# Fitting a nanobody to ATP synthase subunit delta

This site mixes charged, polar and greasy side chains across helices, strands and loops. A binder must cover the nonpolar parts while replacing the hydrogen bonds that the polar parts make with water. The target is ATP synthase subunit delta from Cytophagales, possibly a single domain of it.

Target sequence: MSELRVASRYAKSLIELAEEKGVLEQVHEDMKLFTSVVSQNRGFQMLLRNPIVKSDKKLAVINGVFKGKVNEMTLAFYNIVARKNRESLLEFIATEFEKQYNLKKGIQRASITSAAPLSAALRQQIGEKLANETGKTIQLEEMIDPSLIGGFVLKVGDKQIDSSVKYSLRKLKNNFKDNSYINKL

Starting nanobody: QVQLVETGGGLVQPGGSLRLSCAASGFTFSYYGAGWARQVPGKGLEWVSYINVLDGIEYQDSVKGRFTISRDNAKSTVYLQMNSLKPEDTAVYYCATSLYLPRRPGRVDSWGQGTQVTVSS

A model of the two together, with the target as the first chain:
């Protein structure tokens, strides 16, 4: 069975229960905290992935980090996953939770890559255009790639719009190859 | 509305000190890592320092021993104390927050508008 399929089922169950109990937004924030901890602390991530470490020890660490910081439903959910020896799935469950939450709330994730931080005005314009074209609330993530000469690369789901100077220069270069006979005239 | 507002930039002589502040609003600041990047004239953007959600700290090699990052979650603020400033520290300094570690054109959830630091005689 795919670990992704198992993680997706856990995420769906948690979303449904959290919504039923009126704590969906609190649990959503808690899953963001989990993502922050696991993605910023390699030792924590490696502990969860280590099949040799006993689940009691992993759960003790999980409780040490999150008890008193997350909703009781969230902490109980971590205990359920640990009792099934599936602590290594928690980071994938957090990813699936965010995906399913966004779908439920009509939120479209988009990323924009540029050489430097965008101005507030340009960021707002791009967000508004995407919202109009998709009919969804836009969650815009900003990435920096110093190799871009100028412009930006926009990614929405699987689609990519490349307005970078690098792409434009490559396209112009190809046009010169097509026009080499003209230069001989 | 998510906002990051930097303050504390300015003109300072070599060897001087500045303290940058970044006040965050519109989100649960304590759930995010926070840090500083700078745009050096004629060069690309580079990370200066980052403090993660569990208070782990990283510095660029060129600022270690001179710069200190800290955060105050109760005030939703991240700070950069810059001592022994050099002309090569001249840059626009940007505050950033992220759920992810931002070391490689990494995921940043929010950027500030930047504050100018100029180190000149």
């Amino acid at each position: 069975m795919s670990e992704l399929r198992v993680a997706s089922r856990y995420a769906k169950s948690l979303i449904e229960l959290a919504e039923e109990k009126g704590v969906l937004e609190q649990v959503h924030e808690d899953m963001k905290l989990f993502t922050s901890v696991v993605s910023q602390n390699r030792g924590f991530q490696m502990l969860l992935r280590n099949p040799i470490v006993k689940s009691d020890k992993k759960l003790a660490v999980i409780n040490g980090v999150f008890k008193g910081k997350v909703n009781e439903m969230t902490l109980a959910f971590y205990n359920i996953v640990a009792r099934k020896n599936r602590e290594s799935l928690l980071e994938f469950i957090a990813t699936e939770f965010e995906k399913q939450y966004n779908l439920k709330k009509g939120i479209q994730r988009a990323s924009i890559t540029s050489a430097a931080p965008l101005s507030a005005a340009l960021r707002q314009q791009i967000g508004e255009k995407l919202a109009n074209e998709t009919g969804k609330t836009i969650q815009l993530e900003e990435m920096i790639d110093p190799s871009l000469i100028g412009g930006f690369v926009l990614k929405v789901g699987d689609k990519q719009i490349d307005s970078s100077v690098k792409y434009s220069l490559r396209k112009l270069k190809n046009n010169f190859k097509d026009n080499s006979y003209i230069n001989k005239l | 509305q998510v906002q990051l507002v930097e303050t504390g930039g300015g003109l300072v002589q070599p060897g001087g000190s500045l303290r940058l502040s970044c006040a965050a609003s519109g989100f649960t600041f304590s759930y995010y890592g926070a840090g500083w990047a700078r745009q050096v004239p004629g060069k690309g953007l580079e990370w200066v320092s980052y403090i993660n959600v569990l208070d782990g700290i990283e510095y660029q090699d060129s600022v270690k021993g001179r710069f200190t990052i800290s955060r105050d979650n109760a005030k939703s603020t991240v700070y950069l104390q810059m001592n022994s400033l050099k002309p090569e520290d001249t840059a626009v300094y940007y505050c950033a927050t992220s759920l992810y570690l931002p070391r490689r054109p990494g995921r940043v959830d929010s950027w500030g508008q930047g504050t100018q630091v100029t180190v000149s005689s």

All structures and binding effects here are computed, not measured, and may be mistaken. Numbering is sequential along each chain rather than by an antibody scheme. Mutations are always in the binder, and each variant is built on and compared with the incumbent, the best design so far.

## 1. Does the variant with Tyr31 to Val and Arg107 to Gln show enhanced affinity over the starting design?

Prediction: No, greatly diminished.

In the starting design, Tyr31 in CDR1 lies against the target's Glu29 and Leu33 and hydrogen-bonds to its Lys69 backbone. Arg107 in CDR3 forms a salt bridge with target Glu141. The variant cannot be placed reliably, and losing either the ring or the charge could be responsible.

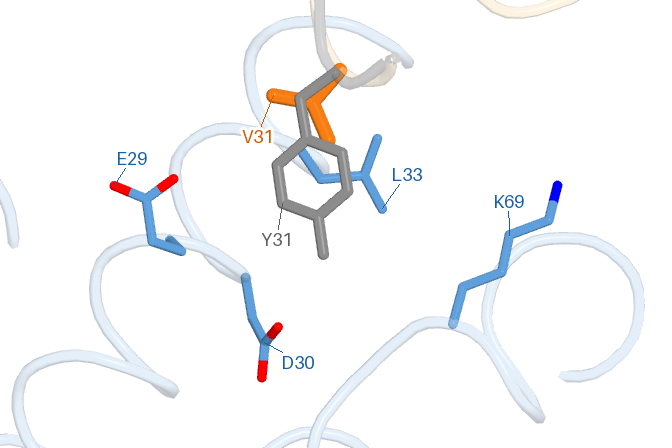
Tyr31 to Val, overlaid on the earlier pose near target Glu29, Leu33 and Lys69, with the old side chain gray, the new one orange and target residues blue. Only one of the repeated predictions is pictured each time, with dashes for its possible hydrogen bonds; only those that persist from model to model count as bonds in the text.

## 2. Will the target be bound less tightly after Asn52 to Ala?

Prediction: No, about equally tightly.

Asn52 in CDR2 rests on target Gln40 and hydrogen-bonds to its backbone. Alanine keeps the contact but loses the bond, which apparently contributes little here. The incumbent stays.

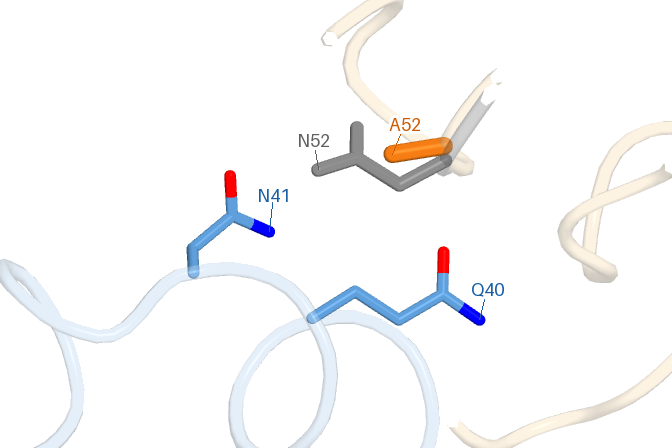
Asn52 to Ala, with target Gln40 and Asn41.

## 3. Do Asn52 to Gln and Tyr100 to Phe make this a better binder?

Prediction: No, a far worse one.

Glutamine lengthens the side chain beside target Gln40, while phenylalanine removes the hydroxyl from a CDR3 ring that lies on target Thr35 and Ser39. No dependable pose emerges, and this pair alone cannot show which mutation matters.

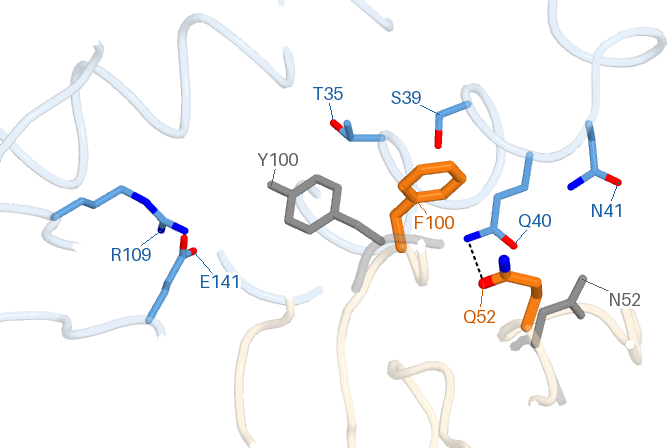
Tyr100 to Phe and Asn52 to Gln, with target Thr35, Ser39 and Gln40.

## 4. Does the variant with Gly33 to His and Ser98 to Gln show enhanced affinity?

Prediction: No, sharply diminished.

The binder's Gly33 in CDR1 grazes target Ser36 and Gln40, and Ser98 in CDR3 bonds to Gln40 through its backbone. The variant has no trustworthy pose. Two larger side chains may crowd this closely fitted spot.

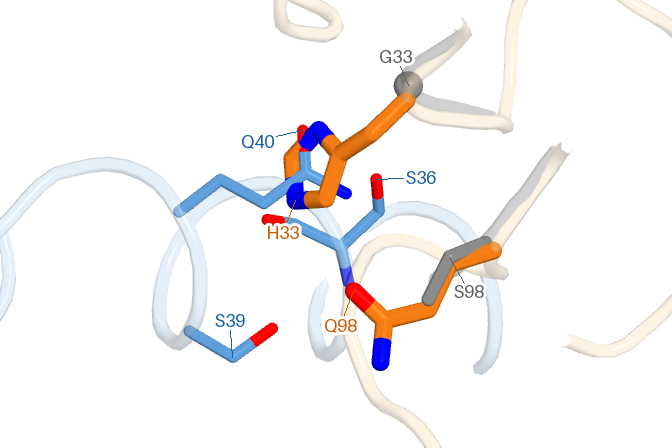
Gly33 to His and Ser98 to Gln, overlaid on the earlier pose near target Ser36, Ser39 and Gln40.

## 5. Will the target be bound less tightly after Asp55 to Gly and Leu99 to Asn?

Prediction: Yes, far less tightly.

Asp55 in CDR2 has no lasting contact with the target. Leu99 in CDR3 leans on target Lys32 and makes backbone hydrogen bonds to Ser39 and Gln40. The variant's placement is uncertain. Losing leucine's nonpolar surface is a plausible cause, although glycine could also loosen CDR2.

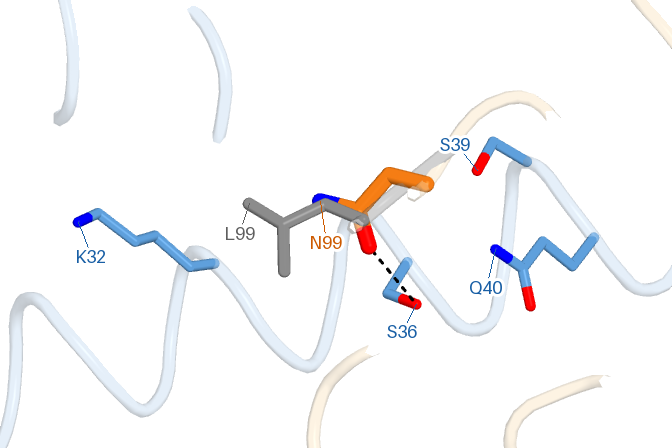
Leu99 to Asn, with target Lys32, Ser39 and Gln40.

## 6. Does Tyr100 to His make this a better binder?

Prediction: No, a worse one.

Tyrosine covers target Thr35 and Ser39, whereas histidine only brushes them and Gln40. The smaller, more polar ring seems unable to fill the same space.

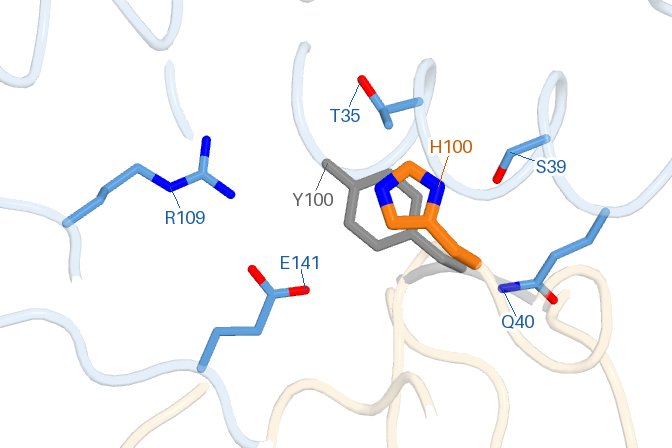
Tyr100 to His, with target Thr35, Ser39 and Gln40.

## 7. Does the variant with Tyr31 to His and Pro105 to Trp show enhanced affinity?

Prediction: Yes, enhanced.

His31 preserves the packing on target Glu29 and Leu33 and the backbone bond to Ser36, while trading a hydrogen bond to the Lys69 backbone for one to the Glu29 backbone. In CDR3, Pro105 touches target Asp145, whereas tryptophan lies on the nonpolar Ile144 and Pro146. Either mutation could supply the gain, and both enter the new incumbent.

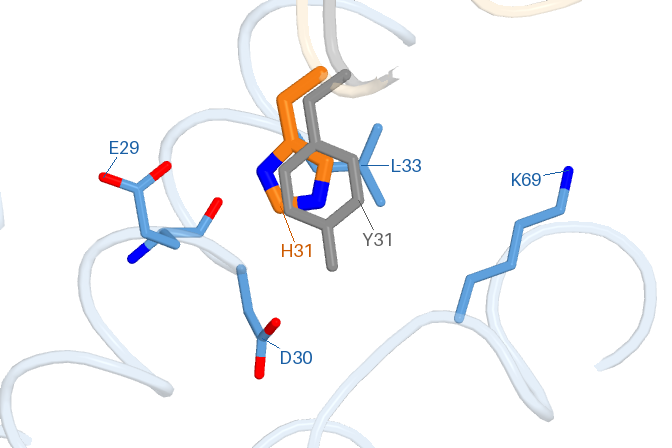
Tyr31 to His, with target Glu29, Leu33 and Lys69.

## 8. Will the target be bound less tightly after Tyr100 to Leu?

Prediction: Yes, much less tightly.

The incumbent's tyrosine sits on target Thr35, but leucine only skims Thr35, Ser39 and Gln40. The binder's Leu99 shifts a backbone bond from target Ser39 to Ser36, and its Tyr32 gains a bond to target Lys32. Even with these new contacts, a greasy side chain appears a poor substitute for tyrosine.

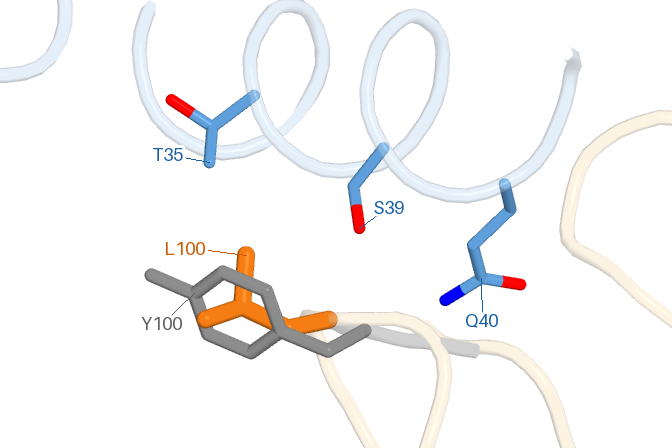
Tyr100 to Leu, with target Thr35, Ser39 and Gln40.

## 9. Does Asp109 to Leu make this a better binder?

Prediction: Yes, it does.

The binder's Asp109 in CDR3 puts a negative charge near target Glu141. Leucine removes it and makes a backbone hydrogen bond to target Arg123, while the binder's Leu99 gains packing on target Thr35 and Ser36. Relief of repulsion probably helps the loop settle. This variant becomes the incumbent.

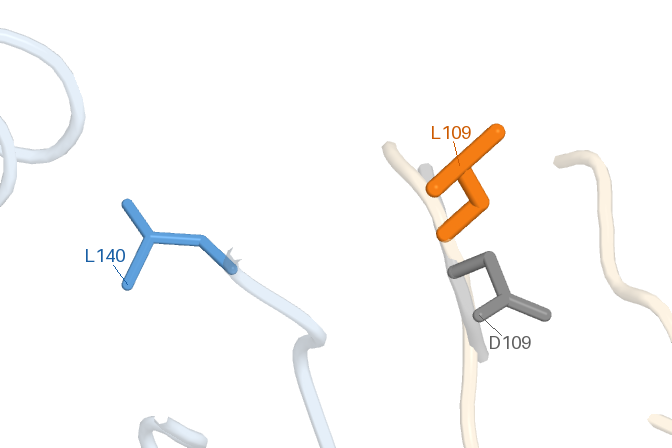
Asp109 to Leu, with target Leu140.

## 10. Does the variant with Leu99 to Glu and Val108 to Arg show enhanced affinity?

Prediction: No, greatly diminished.

Leu99 now nestles against target Lys32, Thr35 and Ser36, and Val108 in CDR3 pairs backbone to backbone with target Glu142. The new charges might seem to complement that lysine and glutamate, yet no convincing pose forms. The cost of shedding water from charged groups may outweigh any attraction.

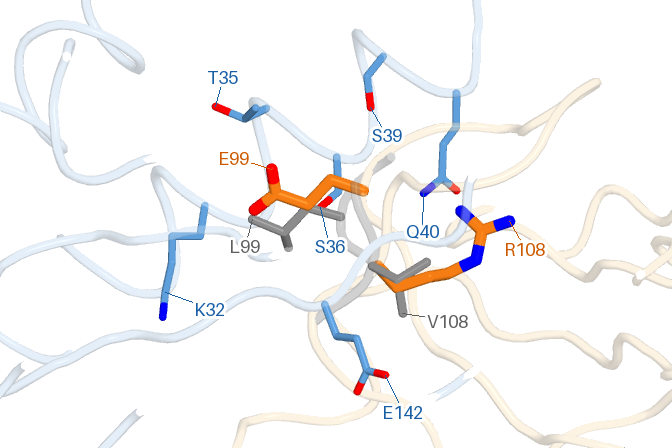
Leu99 to Glu and Val108 to Arg, with target Lys32, Thr35, Ser36 and Glu142.

## 11. Will the target be bound less tightly after Ser98 to Pro and Leu99 to Ile?

Prediction: Yes, far less tightly.

Pro98 retains the backbone bond to target Gln40. Ile99, however, gives up leucine's contacts with target Lys32, Thr35, Ser36 and Gln40, meeting Ser39 and Glu141 instead. The binder's His31 also loses a hydrogen bond to target Glu29. Proline's rigidity or isoleucine's branching may reshape CDR3.

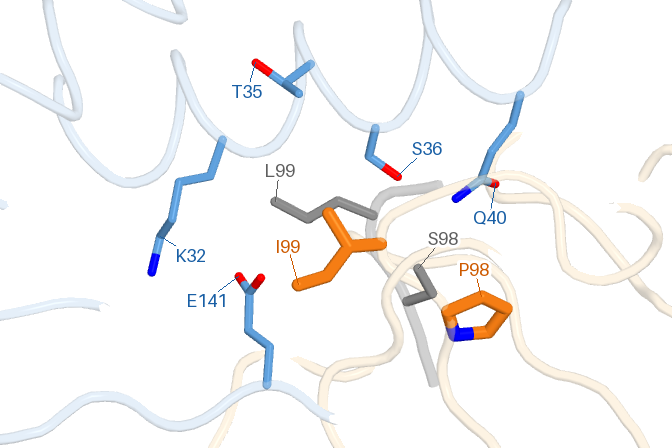
Leu99 to Ile and Ser98 to Pro, with target Lys32, Thr35, Gln40 and Glu141.

## 12. Do Trp105 to Val and Leu109 to Asn make this a better binder?

Prediction: No, a worse one.

Valine scarcely reaches target Ile144, where tryptophan covers both it and Pro146. Asn109 loses the backbone bond to target Arg123 and only grazes Leu140 and Glu141. Both positions give up contacts, so the cost cannot be assigned to one.

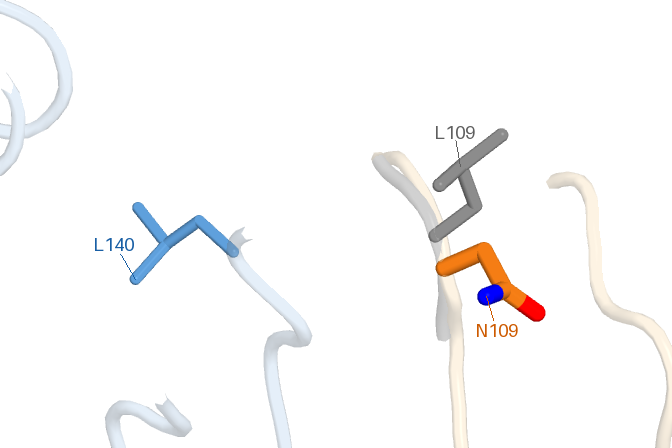
Leu109 to Asn, with target Leu140.

## 13. Does the variant with Tyr32 to Ile and Gly106 to Val show enhanced affinity?

Prediction: No, severely diminished.

The binder's Tyr32 in CDR1 lightly touches target Lys32 and Ser36, and Gly106 in CDR3 brushes target Glu142 and Met143. The variant cannot be placed with confidence. Such slight contacts do not explain the loss, though either residue may support its loop's shape.

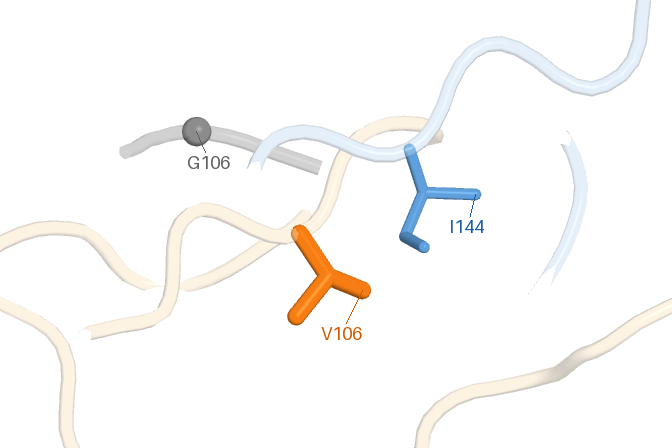
Gly106 to Val, overlaid on the earlier pose near target Ile144.

## 14. Will the target be bound less tightly after Asn52 to Gln and Trp105 to Ser?

Prediction: No, more tightly.

In the incumbent, Asn52 merely rests on target Gln40, and the longer glutamine adds a hydrogen bond to that residue's backbone. The binder's Val53 and Tyr100 also gain contacts with Gln40, while its Leu54 moves from target Asn41 to Val65. Ser105 surrenders tryptophan's packing and just grazes target Met143, so bulk there is evidently dispensable.

Both mutations enter the new incumbent, though neither is isolated. That Gln52 is tolerated here casts suspicion on Phe100 in variant 3, albeit in a different background.

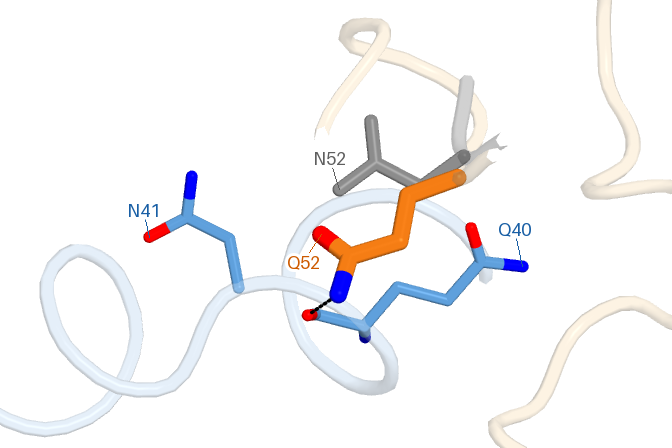
Asn52 to Gln, with target Gln40 and Asn41.

## 15. Does Tyr100 to Arg make this a better binder?

Prediction: No, a worse one.

Arginine keeps tyrosine's contact with target Ser39 but loses the packing on Thr35 and the backbone bond to Gln40. It also brings a positive charge near the target's Arg109, and the binder's Gly106 loses its backbone pairing with target Ile144. New contacts elsewhere, including a bond from binder Tyr50 to target Gln40, apparently do not compensate.

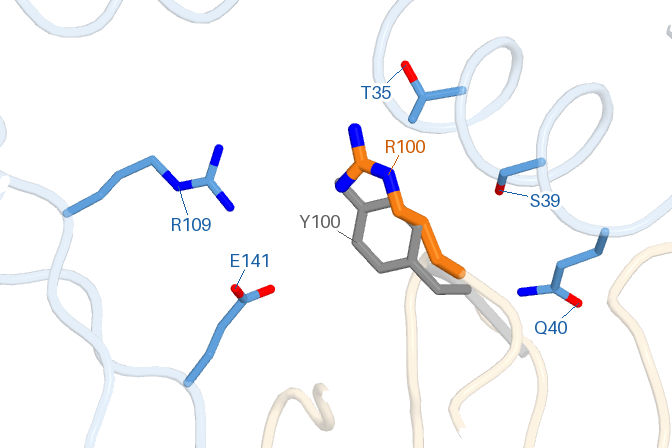
Tyr100 to Arg, with target Thr35, Ser39, Gln40 and Arg109.

## 16. Does the variant with Gly33 to Arg and Leu109 to Asn show enhanced affinity?

Prediction: No, greatly diminished.

Like the glycine it replaces, Arg33 makes only glancing contact with target Gln40, and Asn109 again loses the bond to target Arg123. The binder's Val53, Leu54 and Ser98 lose contacts with target Val37, Val65 and Gln40, respectively. Bulk at position 33 may displace these neighbours, but its effect cannot be separated from that of Asn109.

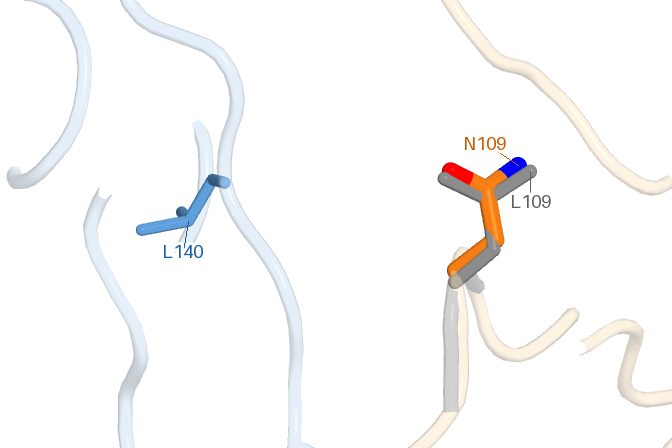
Leu109 to Asn, with target Leu140.

## What this target wants

The best design is variant 14, which carries Tyr31 to His, Asn52 to Gln, Pro105 to Ser and Asp109 to Leu. It is predicted to bind far better than the starting nanobody, with a confidently modelled interface.

Final sequence: QVQLVETGGGLVQPGGSLRLSCAASGFTFSHYGAGWARQVPGKGLEWVSYIQVLDGIEYQDSVKGRFTISRDNAKSTVYLQMNSLKPEDTAVYYCATSLYLPRRSGRVLSWGQGTQVTVSS

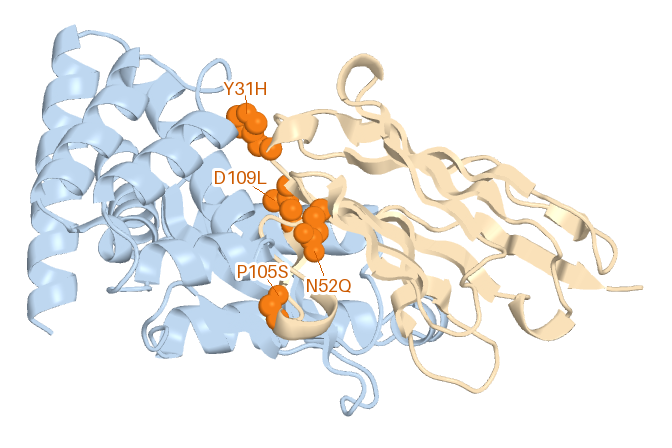
The final complex, with the target pale blue, the binder pale orange and side chains that differ from the start as orange spheres.

The predictions favor a close fit around target Gln40, which hydrogen-bonds with binder positions 52, 53, 98, 99 and 100, mostly through their backbones. Tyrosine is preferred at 100, where histidine, leucine and arginine each fall short. Paired mutations suggest, less firmly, keeping leucine at 99 and small residues at 33 and 98. Nearby, the binder's Thr28 and His31 offer hydrogen bonds to target Glu29, and its nonpolar Val53 and Leu54 cover target Val37.

At the target's strand, the favored design pairs the backbones of binder Gly106 and Val108 with target Ile144 and Glu142, and keeps the salt bridge from binder Arg107 to target Glu141. The framework's Leu45, Tyr94 and Trp111 cover target Pro117. Binder position 109 favors leucine over aspartate, and possibly over asparagine, while 105 need not be large.

The predictions argue against placing like charges near target Glu141 or Arg109, crowding Gln40, and trading well-fitted nonpolar side chains for charges simply because an opposite charge lies nearby.